Scientist: The target is the C-terminal B3-like DNA-binding domain of a bacterial protein of the NgoFVII type II restriction endonuclease kind.

Target sequence: MAELTLLTANGRMHSTGGLNWGSNALNHTRPYDSYIPIHIGFIRANPGLIDRKPPVQRILYFHWDDGTVMEVLFEGDGPDGYPKQIASAHHKDILGKYLRNRLGLPLNRRIEMADLISYGRTTVTIERIDALNYNVDFSV

Starting minibinder: MTKEEKKLLKFAEITFEEYVEDGEQFNPDDPADRGTFKKIAELRGMTFRELKKEYRRKVKELKQ

Predicted complex (target, then binder):
């Protein structure tokens, strides 16, 4: 089990990425598009938890603590052939809406650092079940 | 430059600074990031190649 941050590598709330990816006015995003970053430091600290990207992208499954099962992609071109972010498959705002609902926030605004602090955590706990499946805990 | 373009440029500068601070996460050659970097270059009035060079230099400087 490992703690995967929702924040930048320096512990800051993203302005235009992460949970606020949909606020990126410089790109074609939906308002609640989101990703969870996979920082290279997290990969290096947790050998075997995150695989290098396969030749053909595959759907993985997040089994959330509340019983939600979510299809996700480990995507992006990180160092050494690793992915660099996690987004919901099909529509990237599925993850963003899900996390906003867990935080008790209206869907139509940015997430602030204070929202995560008030909720009680800035991370998810992630555990690999097998090649395609992860347990993810966002409870407080 | 229009009022709207000035607003986008300010937003572009904030975004660029954030990307530099988290420089191992963002890569101008990654398709996921490329569009944002190209838009920043456009708003700054520079080529994408020039922006990539500046970005990589700033990331390296910050890590030292």

Colleague: Every structure and binding outcome here is computed, and nothing has been measured.

Scientist: The first trial puts F11Y and D33Q into the binder. Is that an improvement or a regression?

Colleague: A predicted regression. The binder's Phe11 lies against the target's Thr16, Asn24, Ala25 and Leu26, and its Asp33 forms a salt bridge with target Lys84. Glutamine gives up that charge pairing, which may matter, but the variant has no reliable pose and the mutations can't be separated. The starting design remains the current lead.

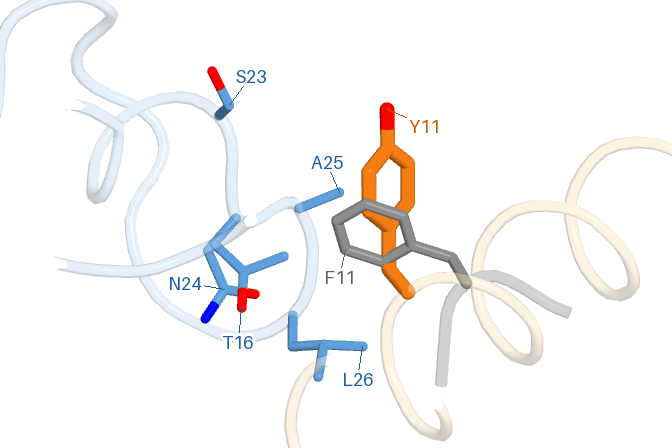
F11Y near target Thr16, Asn24, Ala25 and Leu26, with the old side chain gray, the new one orange and target residues blue. The close-ups each come from a single predicted structure, whose polar contacts are dashed; a bond that most other predictions lack is treated as absent in the text.

Scientist: How do L8R, T15Y, E18L and Q25I together affect affinity?

Colleague: Predicted affinity falls sharply, with no dependable placement. In the binder's first helix, Leu8 and Thr15 rest on target Leu26, while Glu18 hydrogen-bonds to target Ser15 and Thr16. Gln25, in the binder's loop, bonds to target His39 and Lys84. Leucine and isoleucine can't make side-chain hydrogen bonds, and arginine brings charge to a greasy contact, so there are several possible causes.

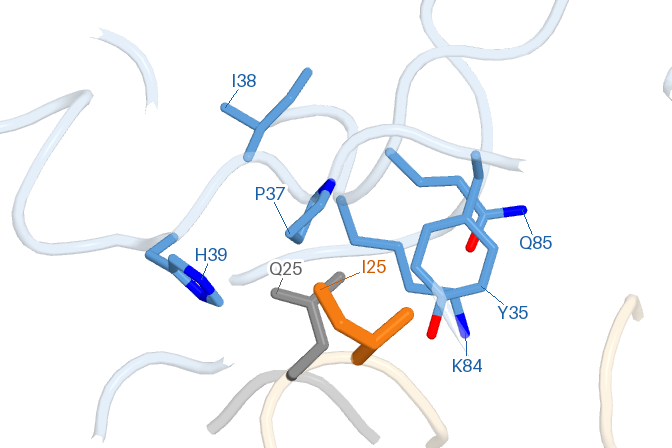
Q25I beside target Tyr35, Pro37, His39 and Lys84.

Scientist: If the current lead acquires D22H, E24W, F26Q and L43R, which way would binding move?

Colleague: Steeply downward in the prediction, and the pose becomes uncertain. The binder's Asp22 sits against target Thr8 and bonds to the backbone of Ala9, while its Glu24 meets target Ile40. Binder Phe26 and Leu43 only graze the target. Replacing two loop acids with bulky rings may spoil the fit, though neither is tested alone.

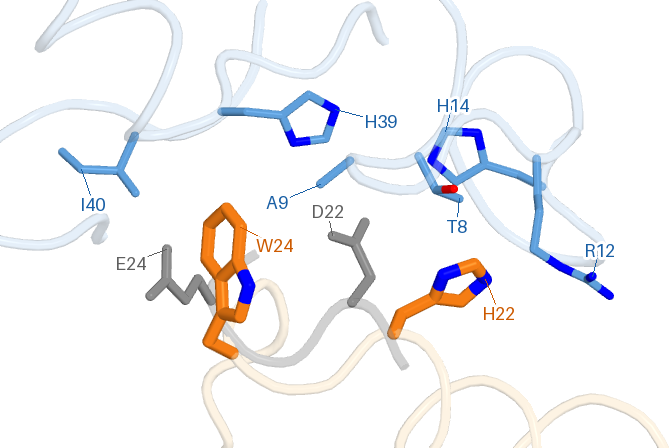
D22H and E24W laid onto the earlier design's pose, near target Thr8, Ala9, His39 and Ile40.

Scientist: Next is Q25H alone. Does it bind more poorly than the current lead, or not?

Colleague: No, it is predicted to bind more strongly. Histidine drops glutamine's bond to target His39 but keeps the backbone bond to Lys84. It hydrogen-bonds to target Tyr35 and Gln85 and nestles against Tyr35, Pro37 and Lys84. A flat, polar ring seems to suit this site by offering both surface and hydrogen bonds. Although binder Glu24 loosens from target Ile40, this becomes the current lead.

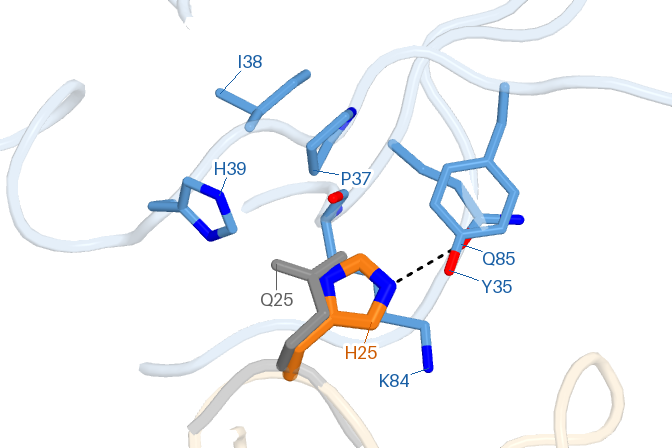
Q25H among target Tyr35, Pro37, His39, Lys84 and Gln85.

Scientist: Is a variant with T15I, Y19L, E24G and T36I stronger or weaker?

Colleague: Much weaker, by prediction, with no trustworthy pose. Thr36, in the binder's second helix, hydrogen-bonds to target Asn24 and Asn27 while touching Leu26, and isoleucine lacks the hydroxyl for that. Binder Thr15 also contacts the target, whereas Tyr19 and Glu24 only brush it. Glycine could slacken the loop too, so the cause stays open.

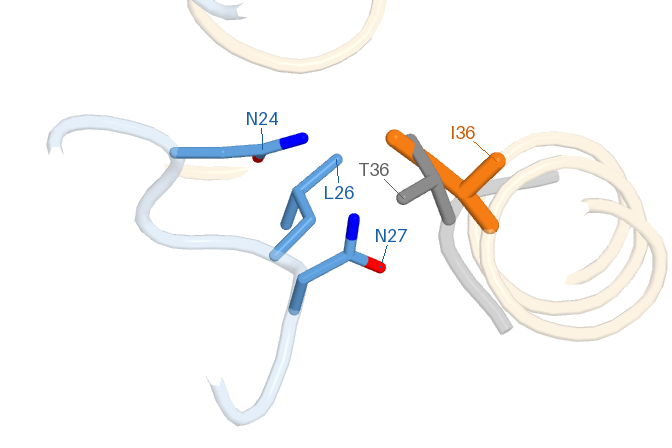
T36I next to target Asn24, Leu26 and Asn27.

Scientist: How does the set T15S, E24A, D30G and K39A fare?

Colleague: Far worse in the model, which can't place it reliably. Every side chain shrinks. The binder's Asp30 lies against target Gly76 and Asp77, bonds to the Asp77 backbone and pairs with Lys84. Binder Thr15 and Lys39 help cover target Leu26. Stripping both patches at once plausibly costs too much.

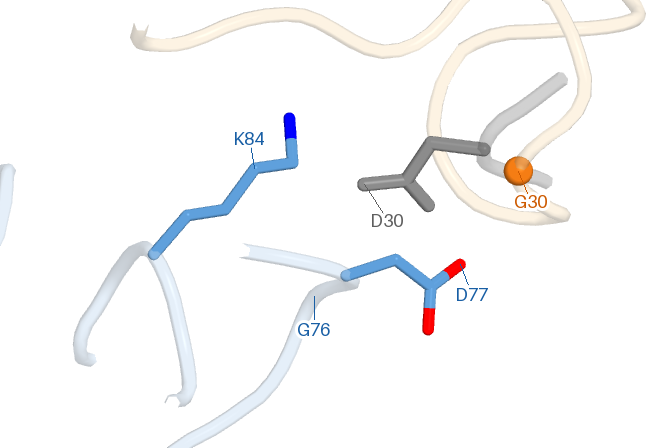
D30G near target Gly76, Asp77 and Lys84.

Scientist: Are F26Y and A32L, both in the binder's loop, an improvement or a regression?

Colleague: A large predicted improvement. Both original residues only skim the target. Tyrosine's added hydroxyl now bonds to target Tyr35, and leucine reaches across to target Glu75, Gly76 and Gln85, apparently filling space that alanine leaves empty. Binder Glu18 loses some contact with target Ser15. The credit belongs to the pair, and both go into the current lead.

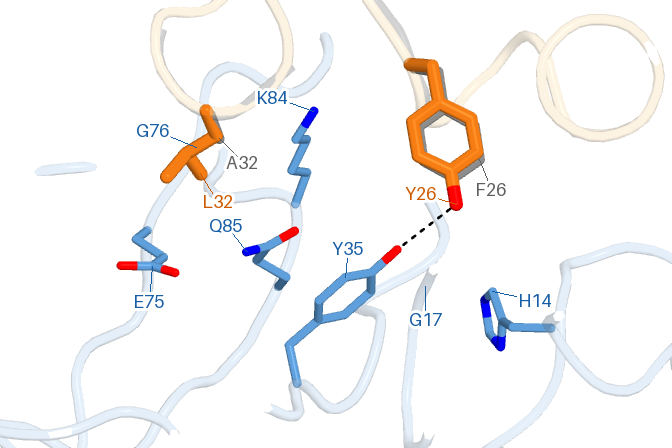
A32L and F26Y with target Tyr35, Glu75, Gly76 and Gln85.

Scientist: What do E21M, D22N, D30Y and I40K do to affinity?

Colleague: Computed affinity drops heavily, and no clear pose emerges. Three of the binder's acids go, including Glu21, which pairs with target Arg12, and Asp30, which pairs with target Lys84. Binder Ile40, a nonpolar partner for target Leu26, becomes charged. Lost charge pairing is a reasonable suspect, but unproven.

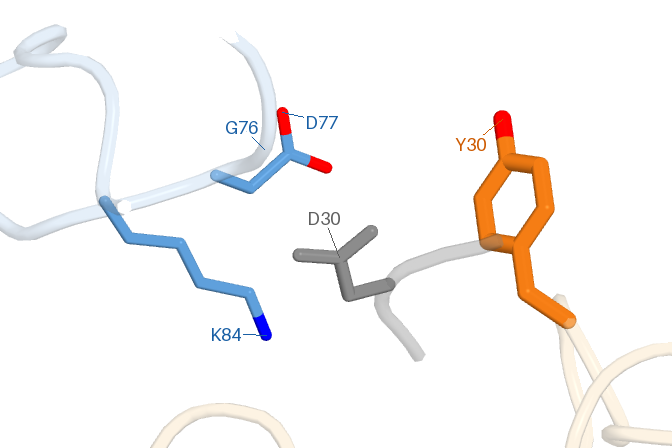
D30Y laid onto the earlier design's pose, near target Gly76, Asp77 and Lys84.

Scientist: Suppose the current lead takes F11K. Where does binding go?

Colleague: Probably nowhere, as the prediction stays about flat. The binder's phenylalanine covers target Thr16, Asn24, Ala25 and Leu26, while lysine only brushes the last two. The contacts don't explain why that costs so little, but the ring appears dispensable here. The current lead keeps Phe11.

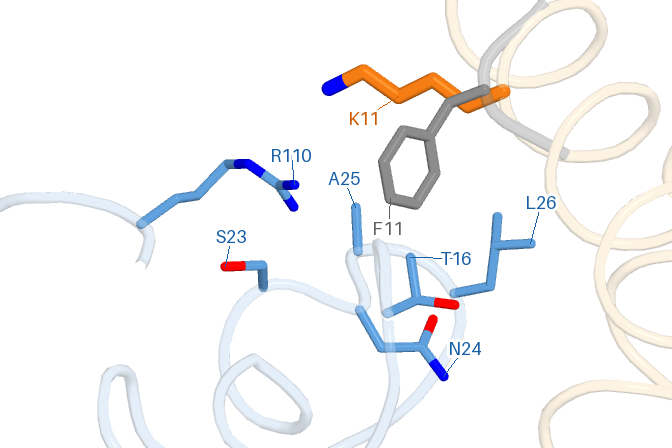
F11K near target Thr16, Asn24, Ala25 and Leu26.

Scientist: With L32N and K39N, would binding be poorer, or not?

Colleague: Yes, it is predicted to be far poorer. The binder's Asn32 gives up leucine's contacts with target Glu75, Gly76 and Gln85 and meets Trp21 instead. Its Asn39 trades lysine's packing against target Leu26 for a bond to that residue's backbone, and its Phe11 leaves target Asn24. Short polar side chains seem a poor exchange for the lost packing, though either mutation could be responsible.

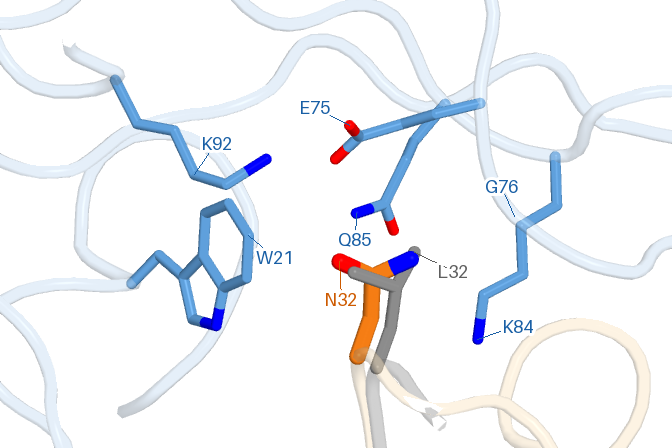
L32N among target Trp21, Glu75, Gly76 and Gln85.

Scientist: Take L8F, E13A, I14K and Y19M, all in the binder's first helix. Stronger or weaker?

Colleague: Stronger, as modelled, and all four join the current lead. Binder Phe8 touches target Ala25 as well as Leu26, where leucine reaches only Leu26. The other three new residues make no steady contact. Elsewhere, binder Glu24 and Asn27 gain bonds to the backbones of target Ile40 and Asp77, respectively, and binder His25 settles against target Gln85. Binder Tyr26 loses its bond to target Tyr35, and binder Phe11 its contact with target Asn24. The broader ring may help, but so may these shifts.

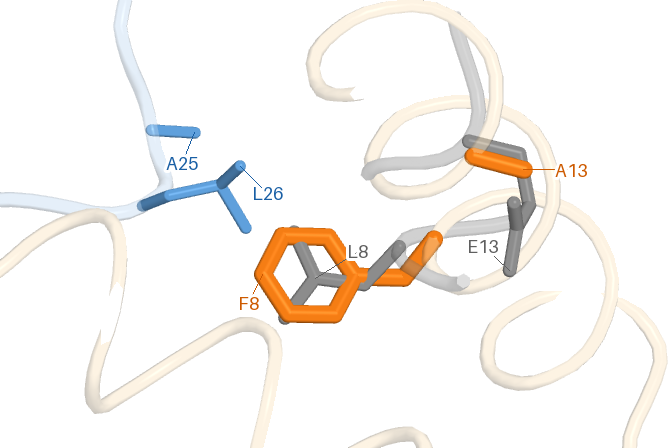
L8F and E13A, with target Ala25 and Leu26.

Scientist: How does a variant with E18A, E24Q, Y26F and L32A compare?

Colleague: It is predicted to fare far worse. The binder's Ala18 can't keep glutamate's bond to target Ser15. Its Gln24 only grazes the surface, where Glu24 lies against target Ala9 and His39 and bonds to Ile40. Its Ala32 loses leucine's hold on target Glu75 and Gln85, while position 26 touches lightly either way. The binder's Asn27 bond goes too. Undoing the earlier loop pair fits the decline, but the glutamates may count as well.

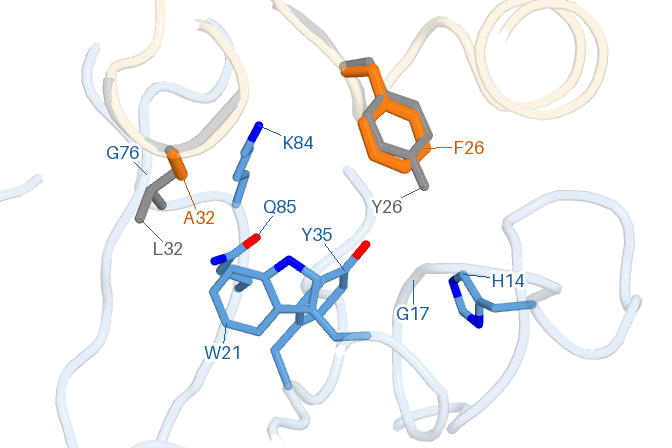
L32A and Y26F near target Tyr35, Gly76, Lys84 and Gln85.

Scientist: Would F11Y, D22Y, E24M and D33A be an improvement or a regression?

Colleague: A severe predicted regression, without a credible pose. The binder loses Asp22 against target Thr8, Glu24 by target Ala9, His39 and Ile40, and the Asp33 salt bridge to target Lys84. F11Y again arrives alongside the loss of Asp33, so tyrosine's own effect remains unknown.

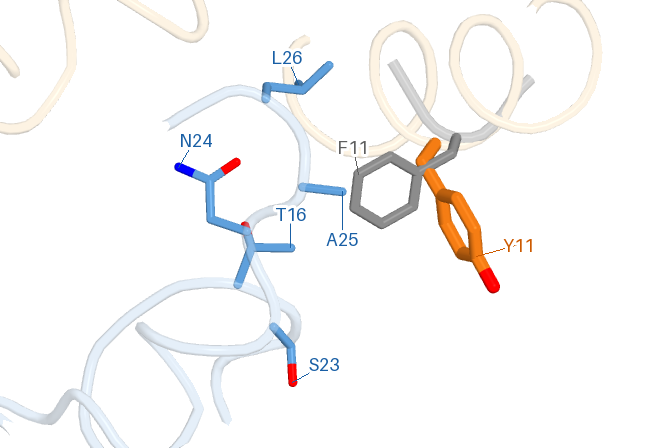
F11Y laid onto the earlier design's pose, near target Thr16, Ala25 and Leu26.

Scientist: What is the effect of D33W alone on affinity?

Colleague: Predicted affinity decreases greatly. Tryptophan finds target Trp21 and Tyr35, but the salt bridge to Lys84 disappears, as does binder Asn27's bond to target Asp77. Aromatic contact apparently can't replace a small acid here. Bulk may contribute, but the glutamine and alanine variants also lack the charge and also rank lower, albeit with other mutations.

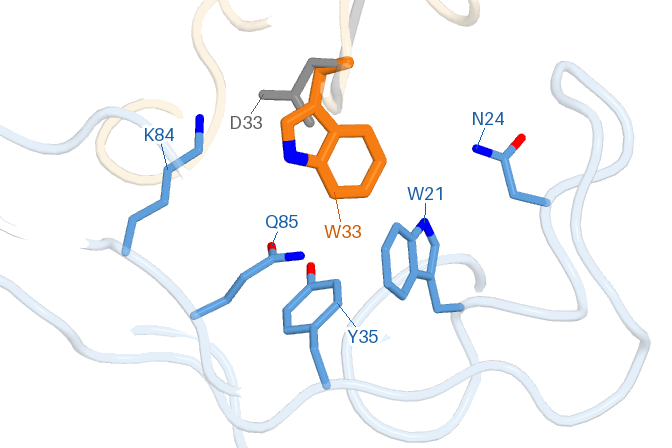
D33W among target Trp21, Tyr35 and Lys84.

Scientist: If the current lead gains F11E and E18Q, which direction does binding take?

Colleague: Downward, the prediction says. The binder's Glu11 only skims target Leu26, and its Gln18 loses the bond to target Ser15. Binder Phe8 also slips off Leu26, and binder Asn27 loses its bond. Since lysine is tolerated at position 11, losing the ring is unlikely to be the whole reason. A negative charge there, or the missing Ser15 bond, could matter more.

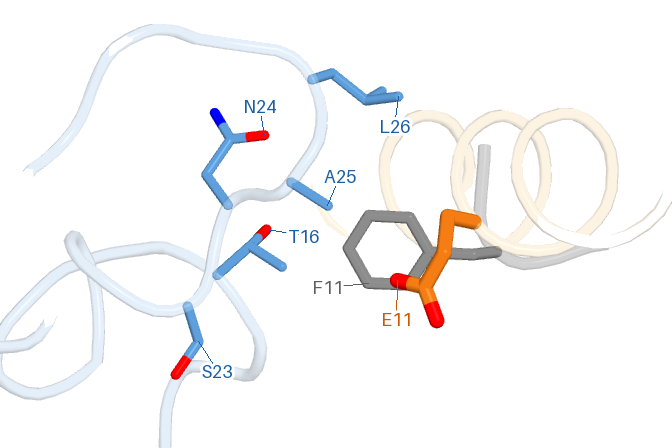
F11E near target Thr16, Ala25 and Leu26.

Scientist: Do F11L, E24L, D29N and D30E make binding poorer, or not?

Colleague: Yes, it is expected to be poorer. The binder's Leu11 keeps target Ala25 and Leu26 but misses Thr16. Its Leu24 loses most of glutamate's contacts, and its Asn29 drops a faint touch on target Asp77. Binder Glu30 still pairs with target Lys84 but loses the Asp77 backbone bond, so charge alone may not suffice. Binder Leu32 gains target Trp21, while binder His25 and Asn27 lose contacts. No single cause stands out.

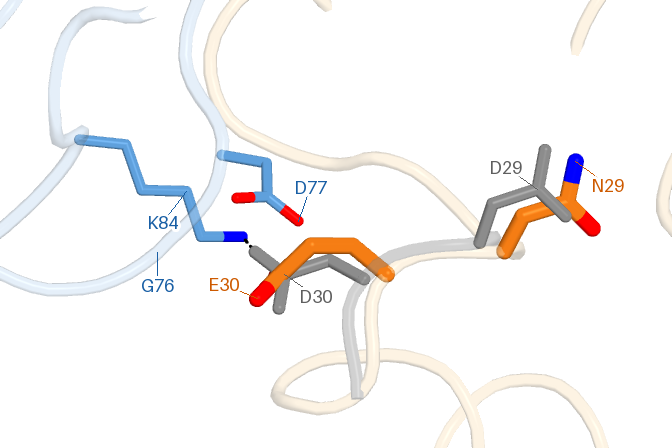
D30E and D29N beside target Gly76, Asp77 and Lys84.

Scientist: Is the D22S variant stronger or weaker?

Colleague: Much weaker in the prediction. The binder's aspartate rests against target Thr8, which serine hardly reaches, and binder Asp30 gains some contact with target Lys84. Such small changes don't explain so large a drop. Aspartate may help shape the loop, which would fit the poor showing of the histidine, asparagine and tyrosine combinations too.

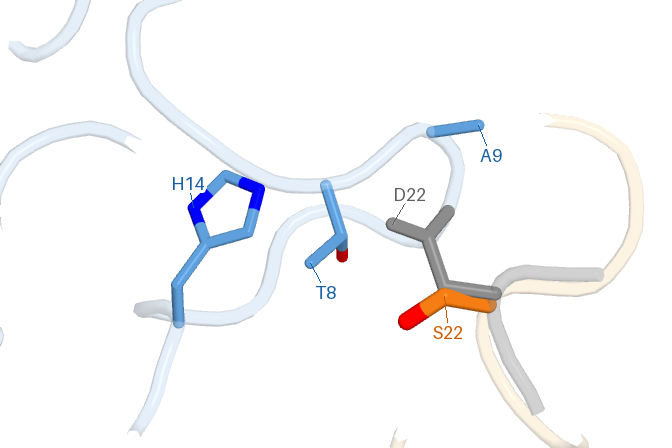
D22S near target Thr8, Ala9 and His14.

Scientist: And how does K39Q fare?

Colleague: About equally, as predicted, so the current lead stands. The binder's glutamine lies against target Leu26 just as lysine does, suggesting that the side chain's carbon stretch matters more than its charge. That fits the declines with the shorter alanine and asparagine, though neither comes alone.

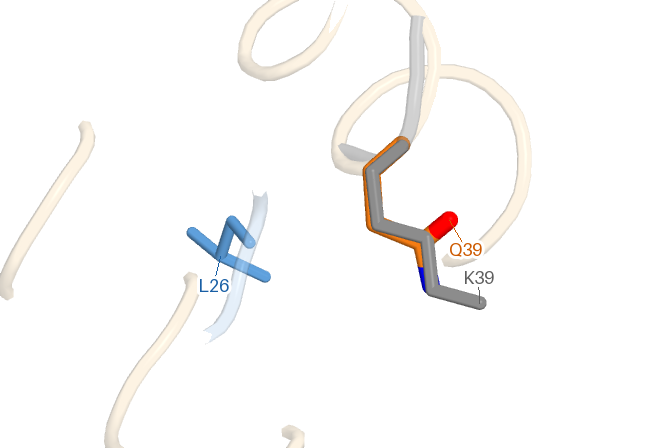
K39Q against target Leu26.

Scientist: Which design is best overall?

Colleague: The one carrying L8F, E13A, I14K, Y19M, Q25H, F26Y and A32L. It is predicted to bind far better than the start, with a confidently modelled interface.

Final sequence: MTKEEKKFLKFAAKTFEEMVEDGEHYNPDDPLDRGTFKKIAELRGMTFRELKKEYRRKVKELKQ

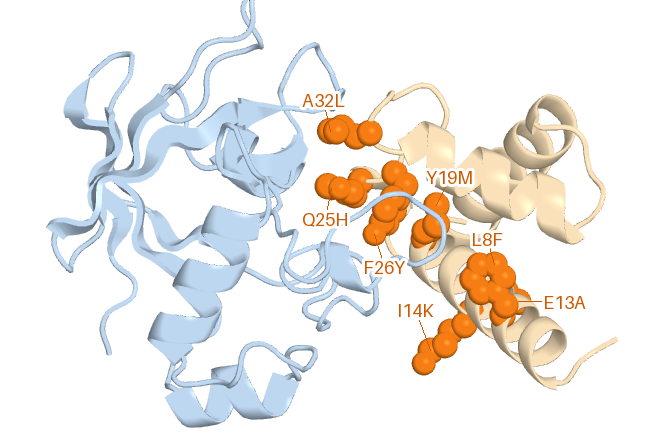
The whole final complex, with the target pale blue, the binder pale orange and side chains that differ from the start as orange spheres.

Scientist: So what does this target want from a binder?

Colleague: The predictions favor surrounding target Leu26 with both helices, through binder Phe8, Phe11, Ala12, Thr15, Thr36, Lys39 and Ile40. That patch mostly takes nonpolar surface, though position 11 tolerates lysine and position 39 glutamine. Binder Glu18 and Thr36 add hydrogen bonds to target Ser15 and to Asn24 and Asn27, respectively.

In the binder's loop, they favor histidine at 25 against target Tyr35, Lys84 and Gln85, and Tyr26 together with Leu32, the leucine reaching target Glu75 and Gln85. They also favor keeping the binder's acids: Asp22 by target Thr8, Glu24 by target Ala9, His39 and Ile40, and Asp30 and Asp33 paired with target Lys84. Avoid above all replacing Asp22 or Asp33, where a single mutation brings a large predicted loss. On evidence from combinations only, also avoid shrinking binder positions 32 and 39 or removing its hydrogen-bonding side chains.